The target was a bacterial DUF3024 domain-containing protein: MRMLNVLKAFQSIVKTYTVELFERETNCKRLKATITFIDGSKLFIKDYNFSSERKYSYHWADRYGKLIIRWDNAPHWHQLTTFPHHKHIGSSERVEPSLEIDLNSVLMFIKRQISD

The starting binder was a 125-residue nanobody: EVQLVESGGGLVQPGGSLRLSCAASGFTISDYAVAWFRQAPGKEREGVSGINTRAGYTYYADSVKGRFTISSDNAKNTVYLQMNSLRPEDTAVYYCARLEYLSDDGIDPDDVKYWGKGTLVTVSS

Predicted complex (target, then binder):
Amino acid sequence: MRMLNVLKAFQSIVKTYTVELFERETNCKRLKATITFIDGSKLFIKDYNFSSERKYSYHWADRYGKLIIRWDNAPHWHQLTTFPHHKHIGSSERVEPSLEIDLNSVLMFIKRQISD
Amino acid sequence: EVQLVESGGGLVQPGGSLRLSCAASGFTISDYAVAWFRQAPGKEREGVSGINTRAGYTYYADSVKGRFTISSDNAKNTVYLQMNSLRPEDTAVYYCARLEYLSDDGIDPDDVKYWGKGTLVTVSS
């Protein structure tokens, strides 16, 4: 129920949401979901937890589908201080360190951008 | 009802060209990303190219850059894939797909909500 608790904490910016995949097994948790925000932008969520590793992608796009920010932990950017965590701003080629590494921190970031 | 109908596949010699069409119904192609995937025998389905007209960008897999061109005709609600300089390794079933979003560094079959039935392209001498 972590997803539902997070959605309630951020309900002021959430217009609607869909959970496309939710699996919980002994050593594997998978979440795939989509949040539509009150400004029409969307967050596409993939958060896969295996017993020894985690893979996530949070893709934030405007109402037209243009990338705003994508947060992920694919291990391609070894030079970043937050490796493997990083964010792509505006395009996949513009990569920065990221302190946002989970759904809660990503939603806090988005809330600040949509609200005051 | 959302439908994607591919056409234009066939047999062509190496170095030849084909144009695939994807006629969409049940949605407006400029409101979503539309992409082409392909599946060669014994291989997994892989992303080939995608277009998001409203967001103003396209994607091409490295293996097809410079040879394939994706385009759209919004009046006909149709997406095209122009395939030039075809090679035997381009032999595959090509699928049209609707995506909720398009990434400029890759497209993932896991992000596909609707698939077409596919059209076979065979590149053989």

The site lay on the target's strands, where Phe44, Tyr48 and His59 sat among the charged residues Glu20, Lys32, Lys46 and Arg70, and on a loop running from Arg63 to Leu67. The nanobody met that loop with CDR2 and the strands with an acidic CDR3. Residues are numbered sequentially along each chain, without an antibody scheme.

None of these binders was made or tested, so every structure and outcome is a prediction. A script chose the replacements, and each mutant was compared with its parent, the best design up to that point.

What R54E+E100L+S103P did to predicted binding was reduce it. In the parent, Arg54 of CDR2 rested on the target's Tyr64, while in CDR3 Glu100 lay against Phe44 and Ser103 hydrogen-bonded to Arg70. Leucine is a reasonable neighbour for an aromatic ring, but proline has no hydroxyl to offer an arginine, and position 54 had its charge reversed. The mutant could not be placed reliably on the target, leaving the cause open.

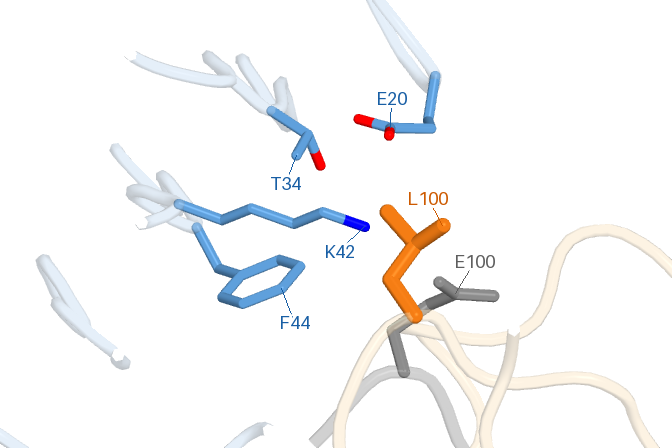
E100L near target Glu20, Thr34 and Phe44, with the old side chain in gray, the new one in orange and target residues in blue. Dashes in these pictures mark polar contacts in a single prediction; only those that persist from model to model count as bonds in the text.

Upon Y101R+D104E, the complex was predicted to form less readily. The binder's Tyr101 had nestled against target Phe44 and His59, and Asp104 had hydrogen-bonded to Ser92. No dependable pose emerged, but trading a ring for a positive charge near the target's Lys46 may have been costly.

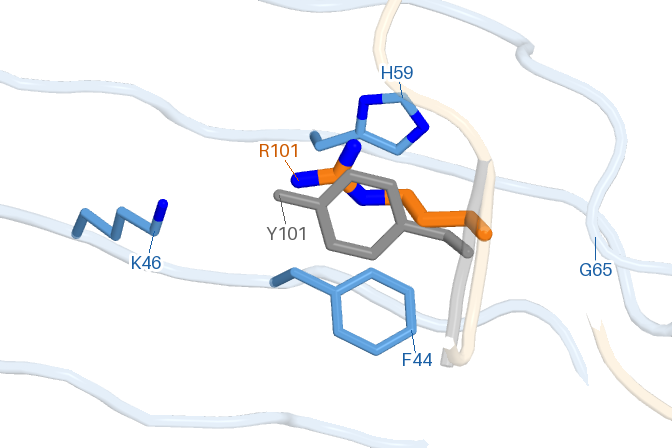
Y101R, laid onto the parent's pose, with target Phe44, Lys46 and His59.

For A55L+E100V+Y101R, the direction of predicted binding was downward. Ala55 in CDR2 had touched the target's Lys66, where leucine would need more room. The other replacements altered neighbouring binder residues that both leaned on target Phe44. With the mutant's position uncertain, the blame could not be divided.

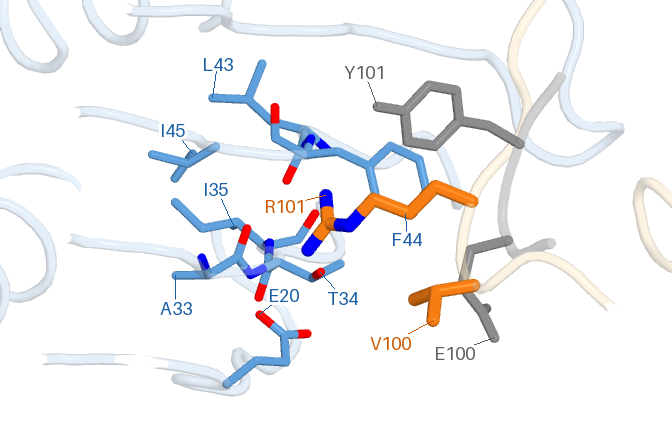
Y101R and E100V, overlaid on the parent's pose, with target Glu20, Thr34 and Phe44.

The next change was Y101M+D105Q, and the computed outcome was a decline. Methionine offered a flexible chain where a flat ring had met target Phe44 and His59. Glutamine removed the charge behind Asp105's salt bridge to target Arg70. Either loss might explain why no convincing complex appeared.

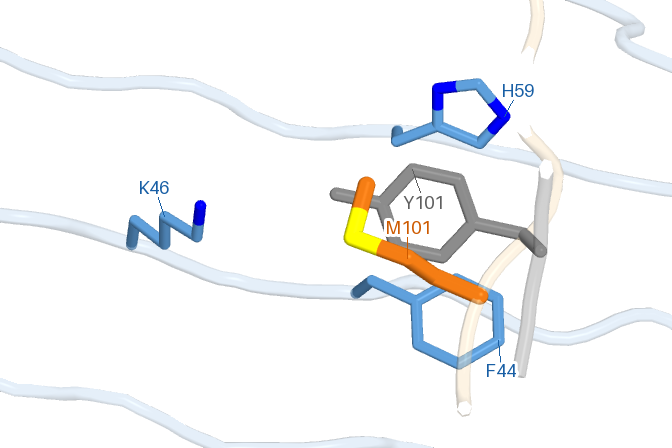
Y101M, superimposed on the parent's pose, beside target Phe44, Lys46 and His59.

Set against the parent, Y101L+D110H was predicted to bind more weakly. Asp110 in CDR3 had formed a salt bridge with target Lys46 and hydrogen bonds to Tyr48 and, through its backbone, Lys32. A mostly neutral histidine would be a poor stand-in for that acid. The ring at 101 was gone too, however, and there was no trustworthy pose to inspect.

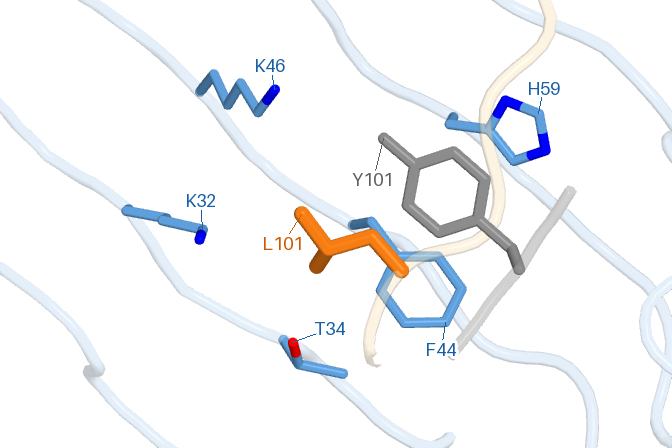
Y101L, laid onto the parent's pose, among target Lys32, Phe44, Lys46 and His59.

A55G+Y101V reduced modelled binding. Both side chains shrank: glycine lacked the methyl group of the alanine beside target Lys66, and valine was probably too short to cover Phe44 and His59 as tyrosine had. The new contacts could not be established.

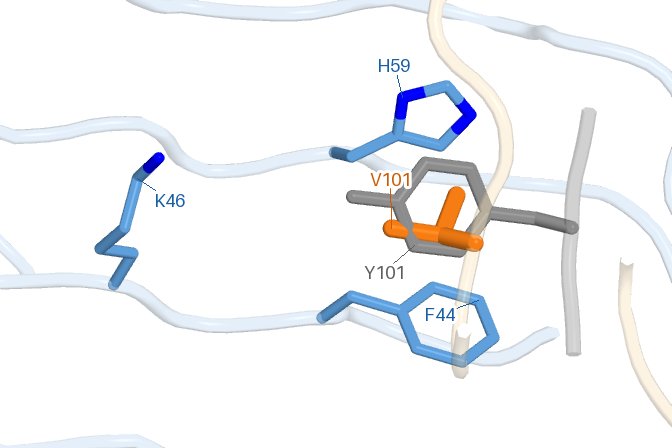
Y101V with target Phe44, Lys46 and His59.

With E100W+D104N+D110E, the complex was expected to form less readily. Tryptophan added bulk by the target's Phe44, and asparagine neutralized the residue facing Ser92. Glutamate kept the charge at 110 but carried it one carbon farther out, possibly spoiling the fit to target Lys46 and Tyr48. The binding geometry remained unresolved.

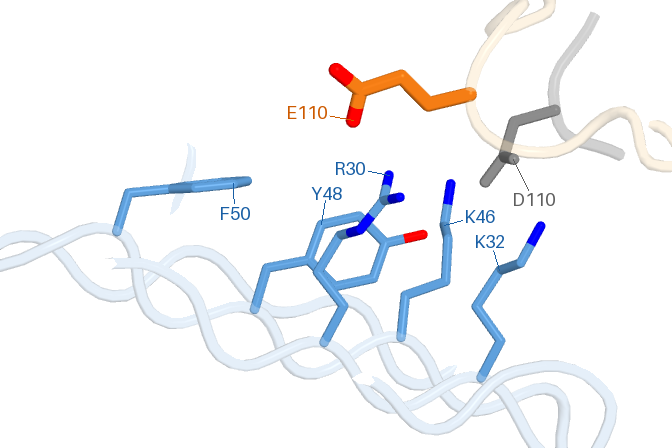
D110E near target Lys32, Lys46 and Tyr48.

R54F+A55W+E100I sent predicted binding downward. Large rings replaced the CDR2 residues that had rested on target Tyr64 and Lys66, and isoleucine replaced the acid beside Phe44. Hydrophobic surface generally helps only where it fits, and this mutant found no clear placement.

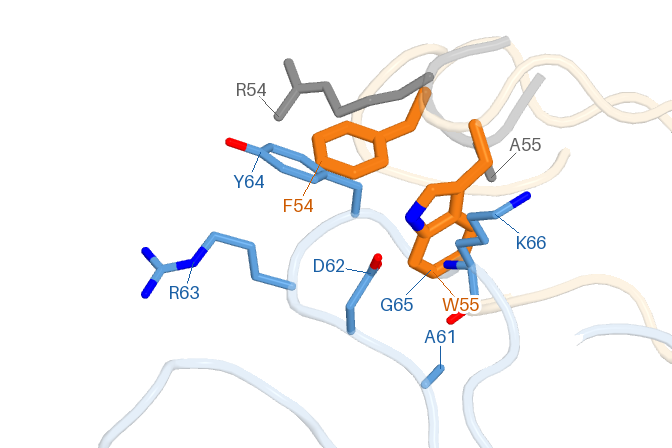
A55W and R54F, overlaid on the parent's pose, along target Arg63, Tyr64, Gly65 and Lys66.

The binder next received Y101I+D110N, and the result was a drop in computed binding. Asparagine is close to aspartate in shape but cannot make its salt bridge to target Lys46, while isoleucine presents no flat face to Phe44 and His59. The pose was too doubtful to show which mattered more.

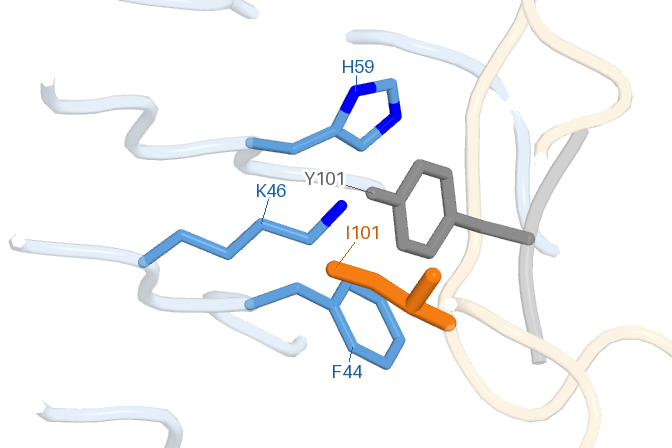
Y101I, superimposed on the parent's pose, with target Phe44, Lys46 and His59.

Compared with the parent, D104A+D105S was the weaker binder in the prediction. The two aspartates had engaged target Ser92, with Asp105 also pairing with Arg70. Their small, neutral successors presumably gave up polar contacts and offered little in return, though no reliable structure confirmed this.

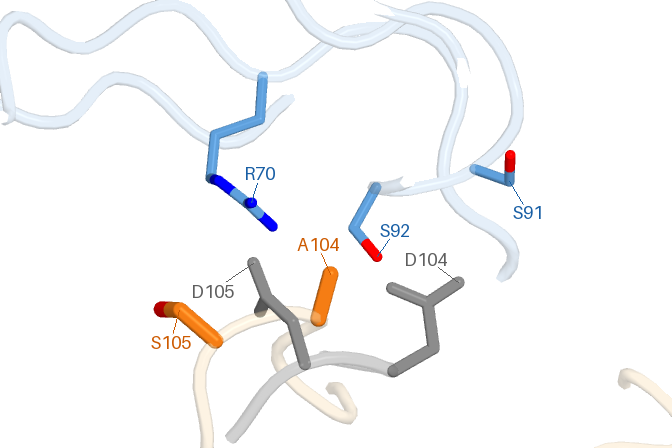
D104A and D105S, laid onto the parent's pose, near target Arg70, Ser91 and Ser92.

The effect of Y101L+D104R+D105H was to lower predicted binding, so the starting design remained the parent. The mutant lost the ring that had met target Phe44 and His59, along with the acids facing Ser92 and Arg70. Its placement was uncertain, but an arginine introduced near target Arg70 may have added repulsion.

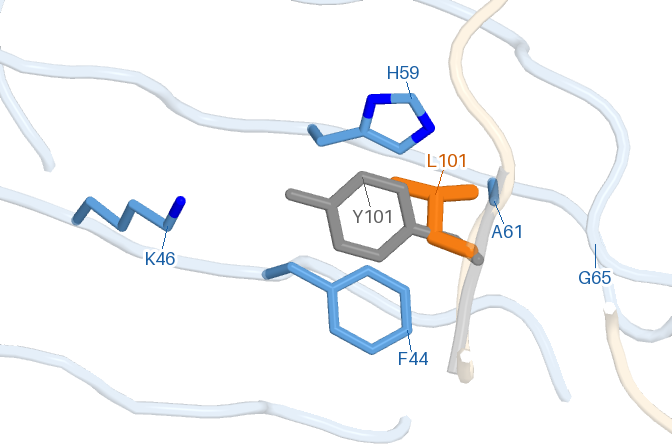
Y101L, overlaid on the parent's pose, beside target Phe44, Lys46, His59 and Ala61.

Upon Y57T+D104P, the modelled complex formed more readily, and this mutant became the parent. Tyr57 in CDR2 had only grazed the target's Gly65, Lys66 and Leu67, and threonine made no lasting contact. At 104, hydrogen bonding to target Ser92 gave way to a proline ring lying against Leu67, Arg70 and His88.

Proline supplies a compact nonpolar surface and restricts the backbone, so it may have held CDR3 in a useful shape. That would distinguish it from the glutamate, asparagine, alanine and arginine tried there earlier. Still, removing Tyr57 could also have helped, and both replacements were carried forward.

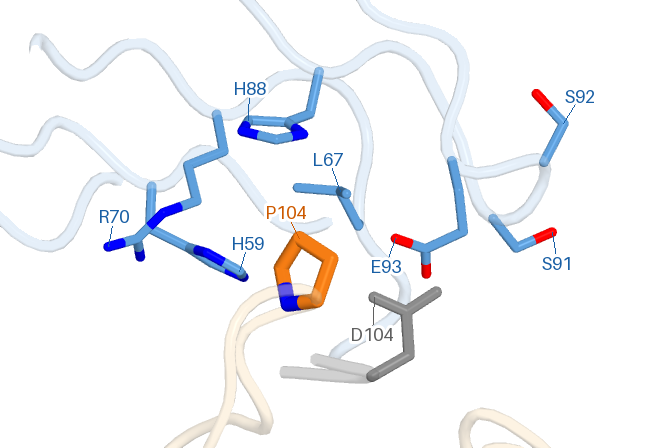
D104P among target Leu67, Arg70, His88 and Ser92.

For N52I+T58I+E100R, the direction of predicted binding was upward, and all three replacements passed into the new parent. In CDR2, Ile52 settled against the target's Gly65, which asparagine had merely brushed, while position 58 had no persistent contact before or after. Glu100 had simply leaned on target Phe44. Arg100 kept that contact, lay along Lys32, formed a salt bridge with Glu20 and hydrogen-bonded to the backbone of Ala33 and Ile45.

Arginine seemed well suited here, since its long stem can cover nonpolar surface while its charged tip donates hydrogen bonds to an acid and to backbone carbonyls. Elsewhere, the binder's Tyr101 gained a hydrogen bond to target Arg70 and Asp110 gained a salt bridge to Lys32, although Pro104 lost touch with Arg70 and His88. Position 100 showed the most visible change, but its contribution was not separated from that of the isoleucines.

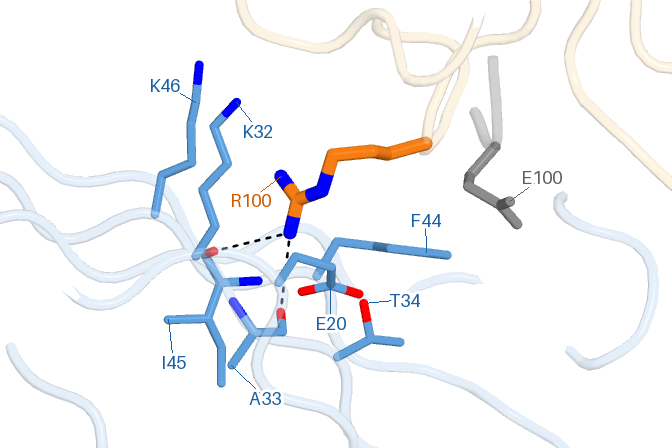
E100R with target Glu20, Lys32, Ala33, Phe44 and Ile45.

The next change, Y101K+P104V, brought a steep decline in predicted binding. Tyr101 had been using its ring against target Phe44 and His59 while also hydrogen-bonding to Arg70. Lysine put a positive charge into those already basic surroundings, and valine removed proline's backbone restraint beside target Leu67. Both were plausible reasons for the lack of a credible pose.

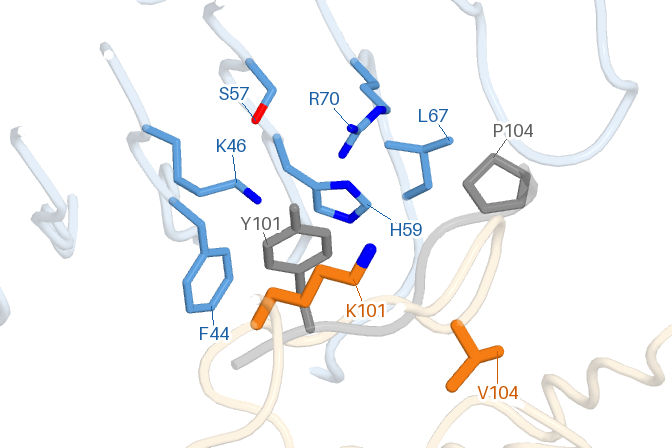
Y101K and P104V, laid onto the parent's pose, with target Phe44, His59, Leu67 and Arg70.

Against the parent, A55G+R100E+Y101F was predicted to bind far more weakly. Ala55 by then fitted against target Tyr64, Gly65 and Lys66, where glycine offered less surface. Restoring Glu100 swapped the partner of target Glu20 for a like charge, and phenylalanine lacked the hydroxyl that had probably reached Arg70. The mutant could not be positioned with confidence, so keeping a ring at 101 was evidently not enough in this combination.

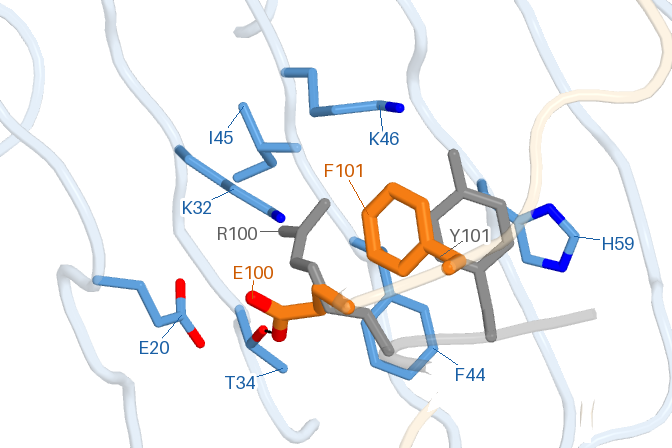
R100E and Y101F near target Glu20, Lys32, Phe44 and His59.

What R54N+R100S+S103F did to computed binding was cut it sharply. Serine was too short to reproduce Arg100's reach to target Glu20 and the strand backbone. Asparagine shortened the side chain resting on target Tyr64, and phenylalanine might have crowded His59 and Arg70, which Ser103 had only skimmed. Without a settled pose, these remained inferences.

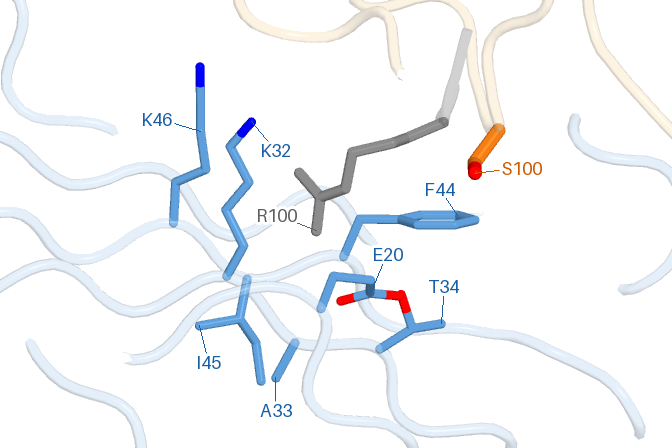
R100S, overlaid on the parent's pose, with target Glu20, Ala33, Phe44 and Ile45.

Upon R54L+P104W+D110W, the complex was predicted to form much less readily. Asp110 had bridged the target's Lys32 and Lys46 and hydrogen-bonded to Tyr48, a setting that seemed ill suited to a large, neutral tryptophan. The binder residues touching target Tyr64 and Leu67 changed as well, and no reliable arrangement was found.

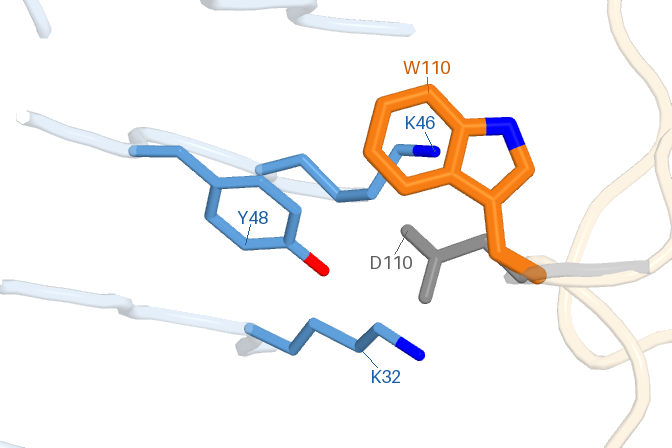
D110W, superimposed on the parent's pose, beside target Lys32, Lys46 and Tyr48.

With P104H+D108E+D111Q, predicted binding went steeply downward. Asp108 and Asp111 in CDR3 had both paired with the target's Lys46; one was now longer and the other uncharged. Histidine also replaced the proline beside target Leu67. A disturbed acidic cluster or a looser loop could account for the result, but the pose was too uncertain to say.

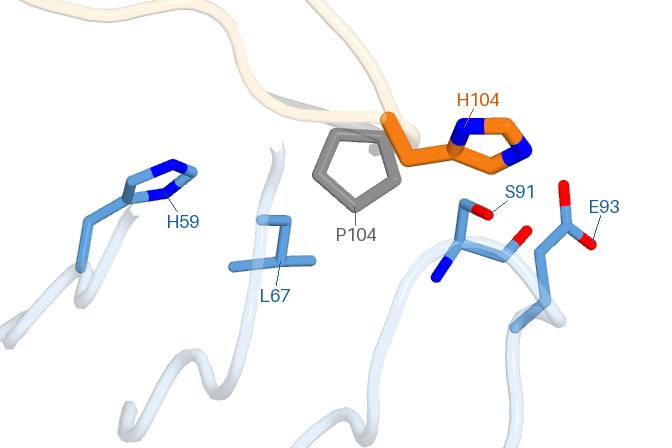
P104H, laid onto the parent's pose, near target His59, Leu67, Ser91 and Glu93.

The best design overall carried N52I+Y57T+T58I+E100R+D104P: EVQLVESGGGLVQPGGSLRLSCAASGFTISDYAVAWFRQAPGKEREGVSGIITRAGTIYYADSVKGRFTISSDNAKNTVYLQMNSLRPEDTAVYYCARLRYLSPDGIDPDDVKYWGKGTLVTVSS

It was predicted to bind far better than the starting nanobody, with moderate confidence in the modelled interface.

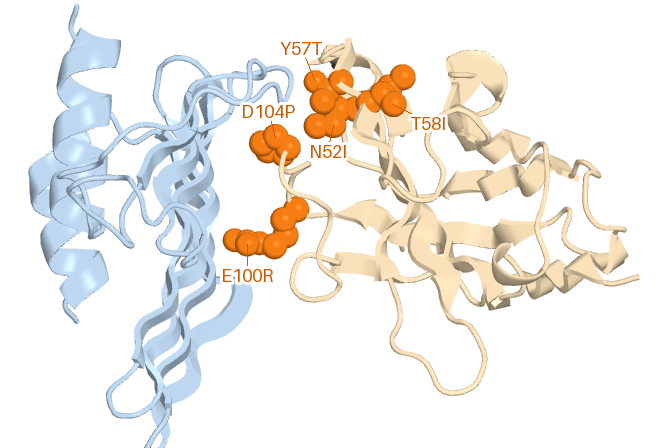
The final complex, with the target in pale blue, the binder in pale orange and the side chains that differ from the start as orange spheres.

For this target, the predictions favored an interface carried mainly by CDR3. They preferred arginine at 100, reaching target Glu20 and the backbone of Ala33 and Ile45, and tyrosine at 101, meeting Phe44, His59 and Arg70. They also favored a compact proline at 104 beside target Leu67, and aspartates at 108, 110 and 111 around Lys46, with Asp110 further engaging Lys32 and Tyr48. In CDR2, Ile52, Arg54 and a small Ala55 added packing along the target's loop from Tyr64 to Lys66. The early contacts with target Ser92 and the salt bridge from binder Asp105 were absent from the final interface.

The predictions disfavored every mutant that replaced the binder's Tyr101 or Asp110, even conservatively, as well as those that changed Arg54 or Ala55 or gave up Arg100 or Pro104. Because replacements always came in groups, these are patterns rather than isolated effects. Together they point toward keeping short acids by the target's lysines, a tyrosine on its aromatic patch and a long positive side chain directed at Glu20, and away from trading any of these for plain hydrophobic bulk.